# Design review: a minibinder for a zinc ribbon domain-containing protein

The target is a zinc ribbon domain-containing protein, or possibly one domain of it.

Target sequence: MTEGTRFKVYCSQCREKVELPAPEFRLALGASRERTFYSFTCPACGASVRKIAGEKIVAALTAAGVHTMRLLPVDG

The site spans strand residues including Tyr10, Arg15, Lys17, Tyr38, Lys51 and Ile52, neighbouring loops, and a helical stretch from Glu55 to Ile57. The binder is a helical miniprotein of 90 residues.

Starting binder: SLKEKALDILDDLIEDLDNPEARREAKALKRELERNPPSPKFFRRVARNLRKWRRQGENVEDYIEMFRDAIEQAGMAEELAAFLAELANN

The two are predicted to dock like this:
Amino acid sequence: MTEGTRFKVYCSQCREKVELPAPEFRLALGASRERTFYSFTCPACGASVRKIAGEKIVAALTAAGVHTMRLLPVDG
Amino acid sequence: SLKEKALDILDDLIEDLDNPEARREAKALKRELERNPPSPKFFRRVARNLRKWRRQGENVEDYIEMFRDAIEQAGMAEELAAFLAELANN
């Protein structure tokens, strides 16, 4: 029985969906939706993948304890 | 085929969407594709819905990429242009 949260994500380099546990992700919080990203390394091809993170995925990754950094301090 | 890939993408999307109305809309897209071949108009409609769901907070970036990749890999230039243009409009 697994206790950790896992996420299915898409790697456009190999055009495959991959499933990764929360520790494999990084979350970068910016001042806007366009500056908020999550990233992972594709287990199939090794590519470093970075994508814009919407509010729902930010909430899900944060709740799962993903390593998070704040990029730039900006009001708003 | 593009139809088969798009149906697979829609199945995954239906499972991932949290909003019940969005899920119903995705199911409607699936039903249309089951009855008709893919077309530029169809992918314009897909793009329009993806934009709407993204504004509603749904996590759709993977699905945008998956549709784009599937259309491109199938060599369907008109469908790709319609999809990308609609995504960029607003």
């Amino acid at each position: 029985m697994t206790e950790g949260t896992r996420f299915k994500v898409y790697c456009s380099q190999c055009r495959e969906k991959v499933e990764l546990p929360a520790p494999e992700f990084r979350l970068a919080l910016g001042a806007s939706r366009e500056r908020t990203f999550y990233s992972f390394t594709c287990p199939a091809c090794g590519a470093s993948v970075r994508k814009i993170a919407g509010e729902k995925i930010v909430a899900a990754l944060t709740a799962a304890g993903v390593h998070t950094m704040r990029l730039l301090p900006v009001d708003g | 085929s593009l139809k088969e890939k798009a149906l697979d993408i829609l199945d995954d999307l239906i499972e991932d969407l949290d909003n019940p109305e969005a899920r119903r809309e995705a199911k409607a897209l699936k039903r249309e594709l089951e009855r008709n071949p893919p077309s530029p108009k169809f992918f314009r409609r897909v793009a329009r819905n993806l934009r709407k769901w993204r504004r509603q907070g749904e996590n759709v970036e993977d699905y945008i990429e998956m549709f784009r990749d599937a259309i491109e890999q199938a060599g369907m230039a008109e469908e790709l242009a319609a999809f990308l243009a609609e995504l960029a409009n607003n």

All structures and binding outcomes here come from computation, and none has been measured. Each variant is built on and compared with the template, the best design so far. Replacements are always in the binder.

1. Arginine goes in place of Lys41, a third-helix residue with no lasting target contact. Predicted binding is essentially unchanged, and the template stays. Arginine keeps the charge and also remains clear of the target.

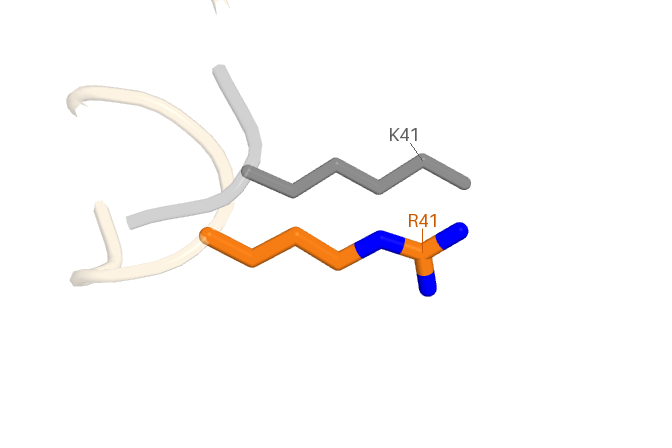
Arginine in place of Lys41, with no target residue near enough to draw; close-ups show old side chains gray, new ones orange and target residues blue. Here and below, any dashes link polar atoms that lie close in one sampled model; the description keeps to bonds found in a majority of the models.

2. Leucine goes in place of Met66, which lies in the fourth helix against the target's Tyr10 and Lys17. The variant is predicted to bind more weakly and has no reliable placement. Branched leucine may fit this surface less well than long, flexible methionine.

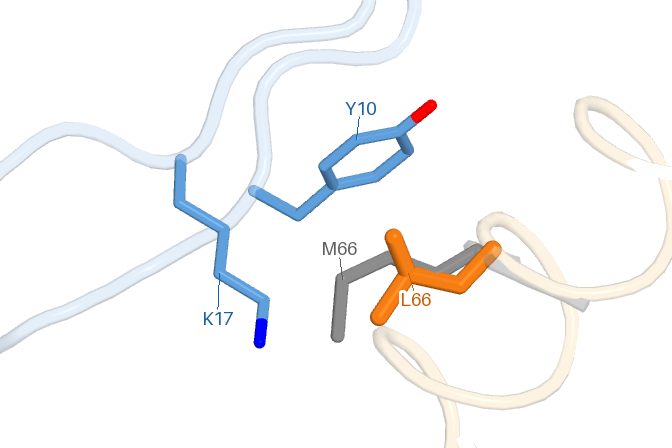
Leucine in place of Met66, with target Tyr10 and Lys17.

3. Aspartate goes in place of Arg54, valine in place of Asn59 and leucine in place of Arg68. Asn59, in a loop, rests on the target's Ile57, while the arginines graze its Arg33 and Ser12, respectively. The variant comes out behind in the prediction. Its position on the target is uncertain, and no single replacement can be blamed.

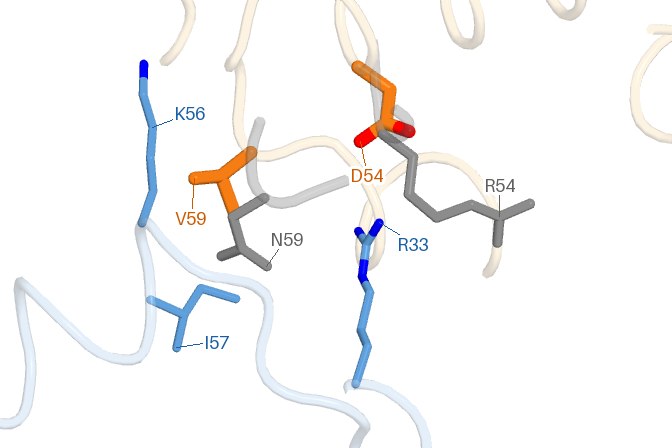
Valine in place of Asn59 and aspartate in place of Arg54, with target Arg33, Lys56 and Ile57.

4. Phenylalanine goes in place of Glu58, aspartate in place of Glu65 and glutamine in place of Met66. Glu58 pairs with target Lys56, Glu65 lies against Tyr10 and pairs with Lys51, and Met66 touches Tyr10 and Lys17. Together the replacements are predicted to destabilize the complex, and no dependable arrangement emerges. Lost charge, shorter reach and reduced hydrophobic contact could all contribute.

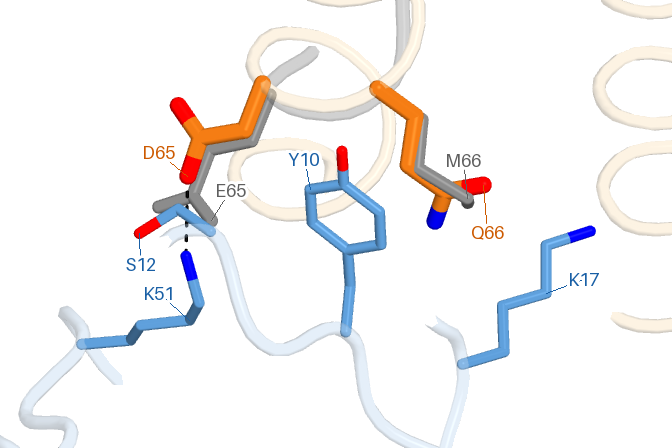
Aspartate in place of Glu65 and glutamine in place of Met66, with target Tyr10, Ser12, Lys17 and Lys51.

5. Serine goes in place of Gln56, which has no persistent target contact, and aspartate in place of Asn59, which rests on target Ile57. This variant comes out ahead in the prediction and becomes the template. Asp59 still touches Ile57. Binder Asp16 gains a backbone hydrogen bond with target Lys56, while Glu58 loses its salt bridge there. Added negative charge may suit this lysine-rich site, though the replacements cannot be separated.

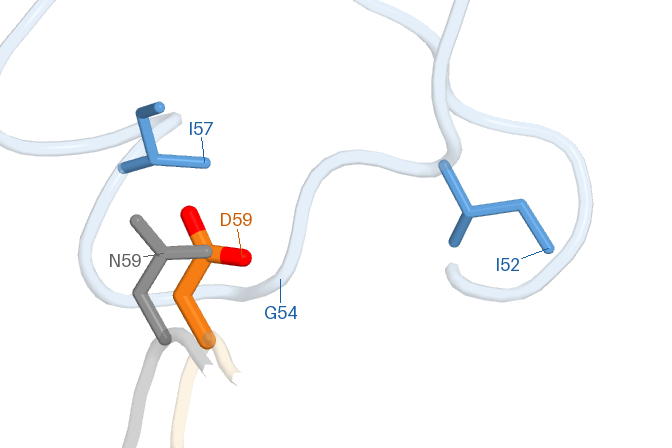
Aspartate in place of Asn59, with target Ile52, Gly54 and Ile57.

6. Valine goes in place of Glu58, now without a regular partner, and methionine in place of Asp69, which hydrogen-bonds to target Tyr10 and lies against it and Arg15. Predicted binding is far weaker, with no trustworthy placement. Removing the Asp69 carboxylate is the likelier cause, since methionine cannot offer a comparable hydrogen bond.

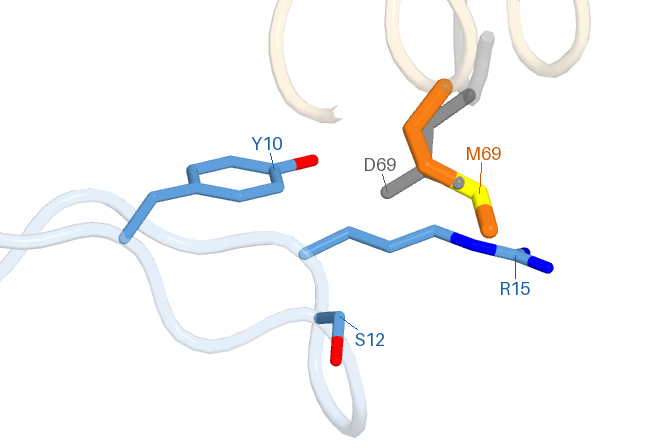
Methionine in place of Asp69, with target Tyr10, Ser12 and Arg15.

7. Asparagine goes in place of Glu61, a fourth-helix residue that brushes target Ile52. The variant is predicted to bind more weakly. Asn61 makes the same faint contact, so the contacts do not explain the loss.

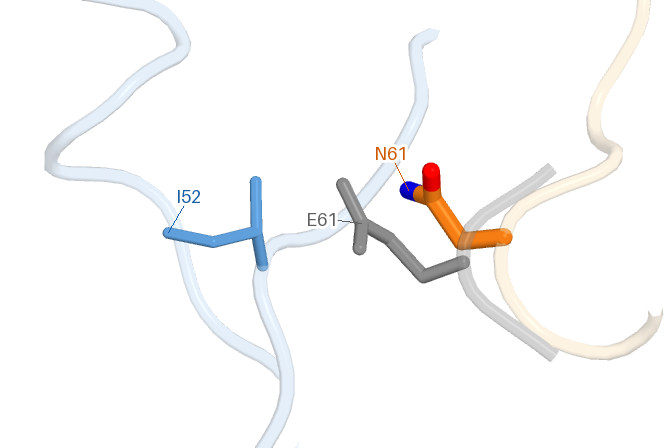
Asparagine in place of Glu61, with target Ile52.

8. Phenylalanine goes in place of Leu2, away from the interface, and asparagine in place of Asp59, which touches target Ile57. The pair comes out behind in the prediction. Phe2 finds no partner and Asn59 keeps the Ile57 contact. The result fits a preference for negative charge at 59 without proving it.

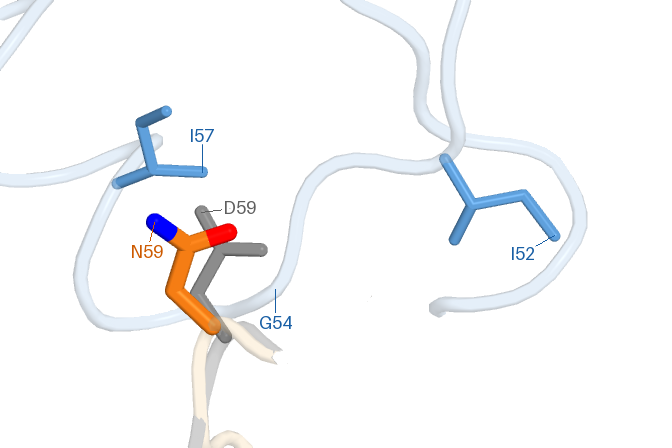
Asparagine in place of Asp59, with target Ile52, Gly54 and Ile57.

9. Glutamine goes in place of Gly57, and lysine in place of both Asp59 and Met66. The loop glycine skims target Glu55 and Lys56, Asp59 meets Ile57, and Met66 meets Tyr10 and Lys17. The changes are predicted to destabilize the complex greatly, leaving its geometry unresolved. The new lysines may repel the target's own, and glutamine may strain the loop.

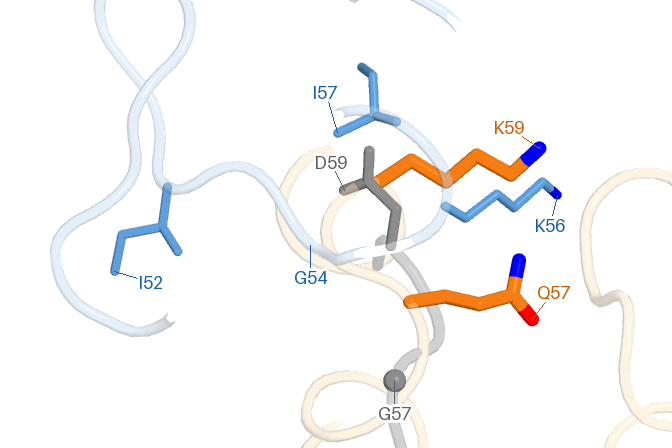
Lysine in place of Asp59 and glutamine in place of Gly57, overlaid on the template's pose, with target Ile52, Gly54, Lys56 and Ile57.

10. Glutamine goes in place of Glu61, which brushes target Ile52. The variant is predicted to bind far more tightly and becomes the template. Gln61 settles against target Lys51, and binder Gly57 gains a backbone-to-backbone hydrogen bond with Glu55. Since asparagine fared worse than glutamate, neutrality alone is not enough; the gain probably needs an amide with glutamine's reach.

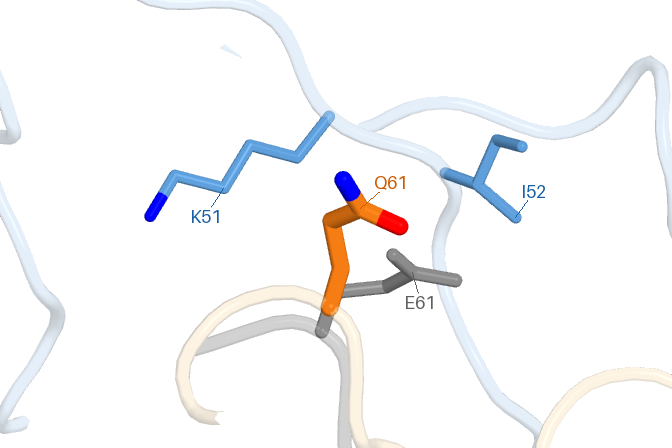
Glutamine in place of Glu61, with target Lys51 and Ile52.

11. Tyrosine goes in place of Glu65, which lies against target Tyr10 and forms a salt bridge with Lys51. This comes out far behind in the prediction. Tyr65 touches both residues but loses the salt bridge. Binder Asp59 gains contact with Lys56 but loses its hold on Gly54, and the Gly57 bond to Glu55 disappears. The ring apparently cannot substitute for the charge, and its bulk may shift the loop.

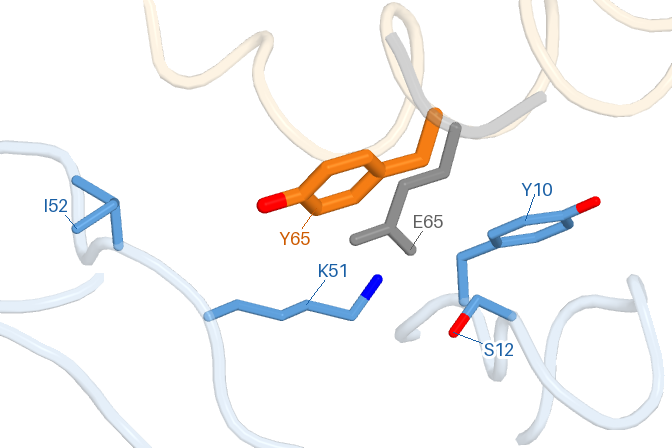
Tyrosine in place of Glu65, with target Tyr10, Ser12, Lys51 and Ile52.

12. Tyrosine goes in place of Asp62 and aspartate in place of Glu65. Both original residues touch target Tyr10 and pair with Lys51, and Asp62 also hydrogen-bonds to Tyr38 and the Tyr10 backbone. The variant is predicted to bind far more weakly and cannot be placed with confidence. A large ring probably disrupts this polar network, while the shorter acid may struggle to reach Lys51.

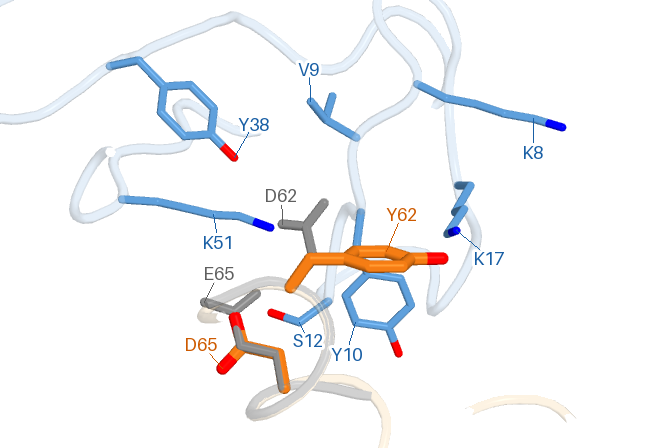
Tyrosine in place of Asp62 and aspartate in place of Glu65, overlaid on the template's pose, with target Lys8, Val9, Tyr10, Ser12, Lys17, Tyr38 and Lys51.

13. Asparagine goes in place of both Asp12 and Asp69, and glutamate in place of Asp16. Asp12 pairs with target Lys17, Asp16 makes a backbone hydrogen bond with Lys56, and Asp69 engages Tyr10 and Arg15. The set comes out far behind in the prediction, with no settled binding mode. Neutralizing acids beside Lys17 and Arg15 is a plausible cause.

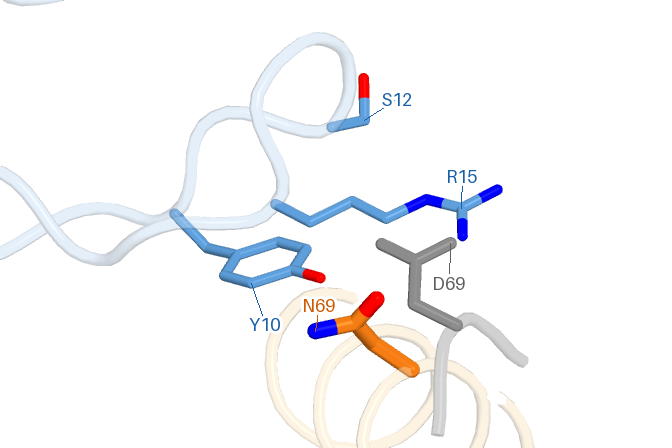
Asparagine in place of Asp69, with target Tyr10, Ser12 and Arg15.

14. Serine goes in place of Asp62, partner to target Tyr10, Tyr38 and Lys51, and glutamate in place of Asp69, which meets Tyr10 and Arg15. These replacements are predicted to destabilize the complex severely. The binder sits differently, with Ser62 hydrogen-bonding to the target's Ile52 backbone and Glu69 holding no lasting contact. One or both aspartates probably set the original orientation.

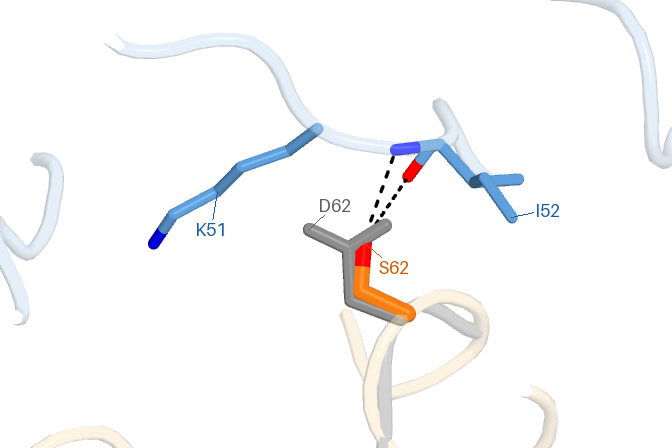
Serine in place of Asp62, with the template overlaid on the new pose, beside target Lys51 and Ile52.

15. Phenylalanine goes in place of Leu2, arginine in place of Glu4 and lysine in place of Met76, none of which consistently touches the target. The variant is predicted to bind more tightly and becomes the template. The new residues also stay off the interface, so contacts do not explain the gain. Phe2 also appeared in variant 8, which shifts suspicion for that loss toward Asn59.

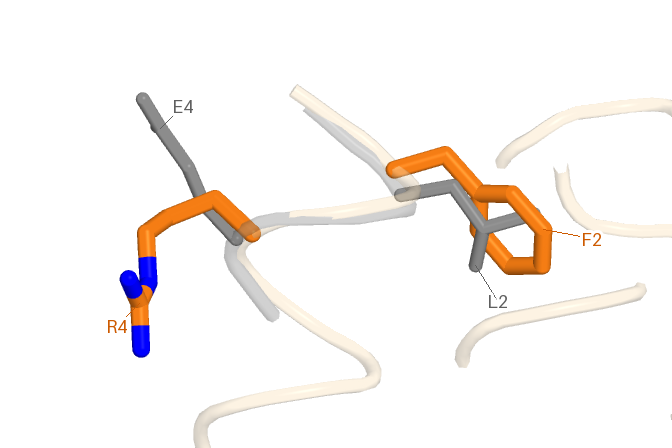
Phenylalanine in place of Leu2 and arginine in place of Glu4, with no target residue near enough to draw.

16. Histidine goes in place of Asn49, leucine in place of Gln61 and leucine in place of Ile71. Only Gln61 has a steady target contact, with Lys51. The prediction puts this variant far behind. Leu61 touches Lys51 and Ile52, but binder Arg54 leaves Ile52, and the backbone hydrogen bonds from Arg55 to target Arg33 and from Gly57 to Glu55 vanish. Losing the amide may unsettle the loop, although the other replacements could contribute.

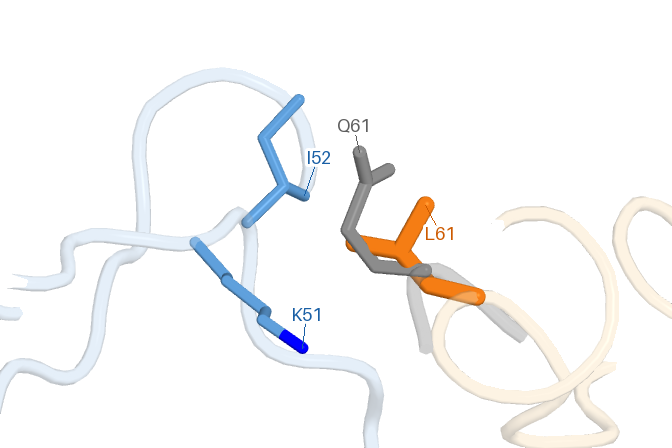
Leucine in place of Gln61, with target Lys51 and Ile52.

17. Tryptophan goes in place of Asp18, a loop residue that touches target Lys56 and forms a salt bridge with it. The variant comes out about level in the prediction, so the template stays. Trp18 lies against Glu55 and Lys56, perhaps making up for the salt bridge. Binder Arg54 loses Ile52, and Arg68 and Asp69 lose their hydrogen bonds to Ser12.

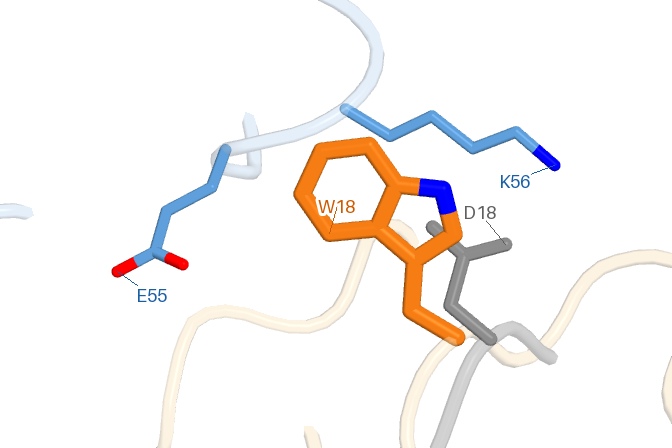
Tryptophan in place of Asp18, with target Glu55 and Lys56.

Variant 15 is the best overall. It carries Phe2, Arg4, Ser56, Asp59, Gln61 and Lys76, has a confidently modelled interface, and is predicted to bind far more tightly than the starting design.

Final binder: SFKRKALDILDDLIEDLDNPEARREAKALKRELERNPPSPKFFRRVARNLRKWRRSGEDVQDYIEMFRDAIEQAGKAEELAAFLAELANN

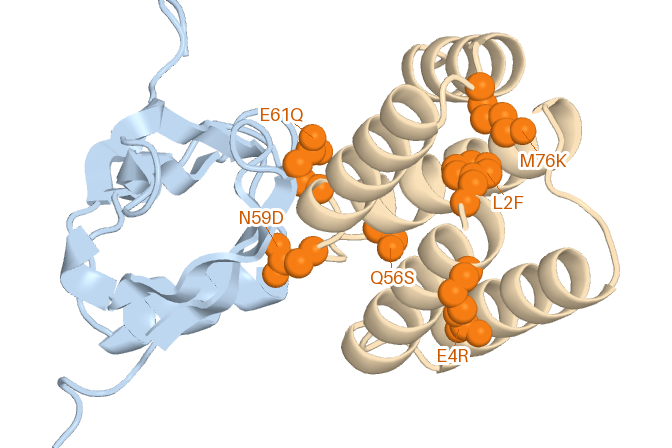
The final complex, with the target pale blue, the binder pale orange and side chains that differ from the start as orange spheres.

The predictions favor a binder whose fourth helix presents acids around the target's Tyr10: Asp62 toward Tyr38 and Lys51, Glu65 toward Lys51, and Asp69 toward Ser12 and Arg15. Single replacements support glutamine at 61, glutamate at 65 and methionine at 66, while the case for Asp62 and Asp69 rests on combined changes. In the preceding loop, the models favor keeping Gly57 and Asp59, which hydrogen-bond to the target's backbone between Gly54 and Ile57. At the edges, binder Asp12 and Glu72 pair with target Lys17 and Arg15, and position 18 tolerates either aspartate or tryptophan. The predictions argue against aromatic bulk at 62 or 65, a shorter or purely hydrophobic side chain at 61, lysines facing the target's basic residues, and changes to the length or charge of the central acids.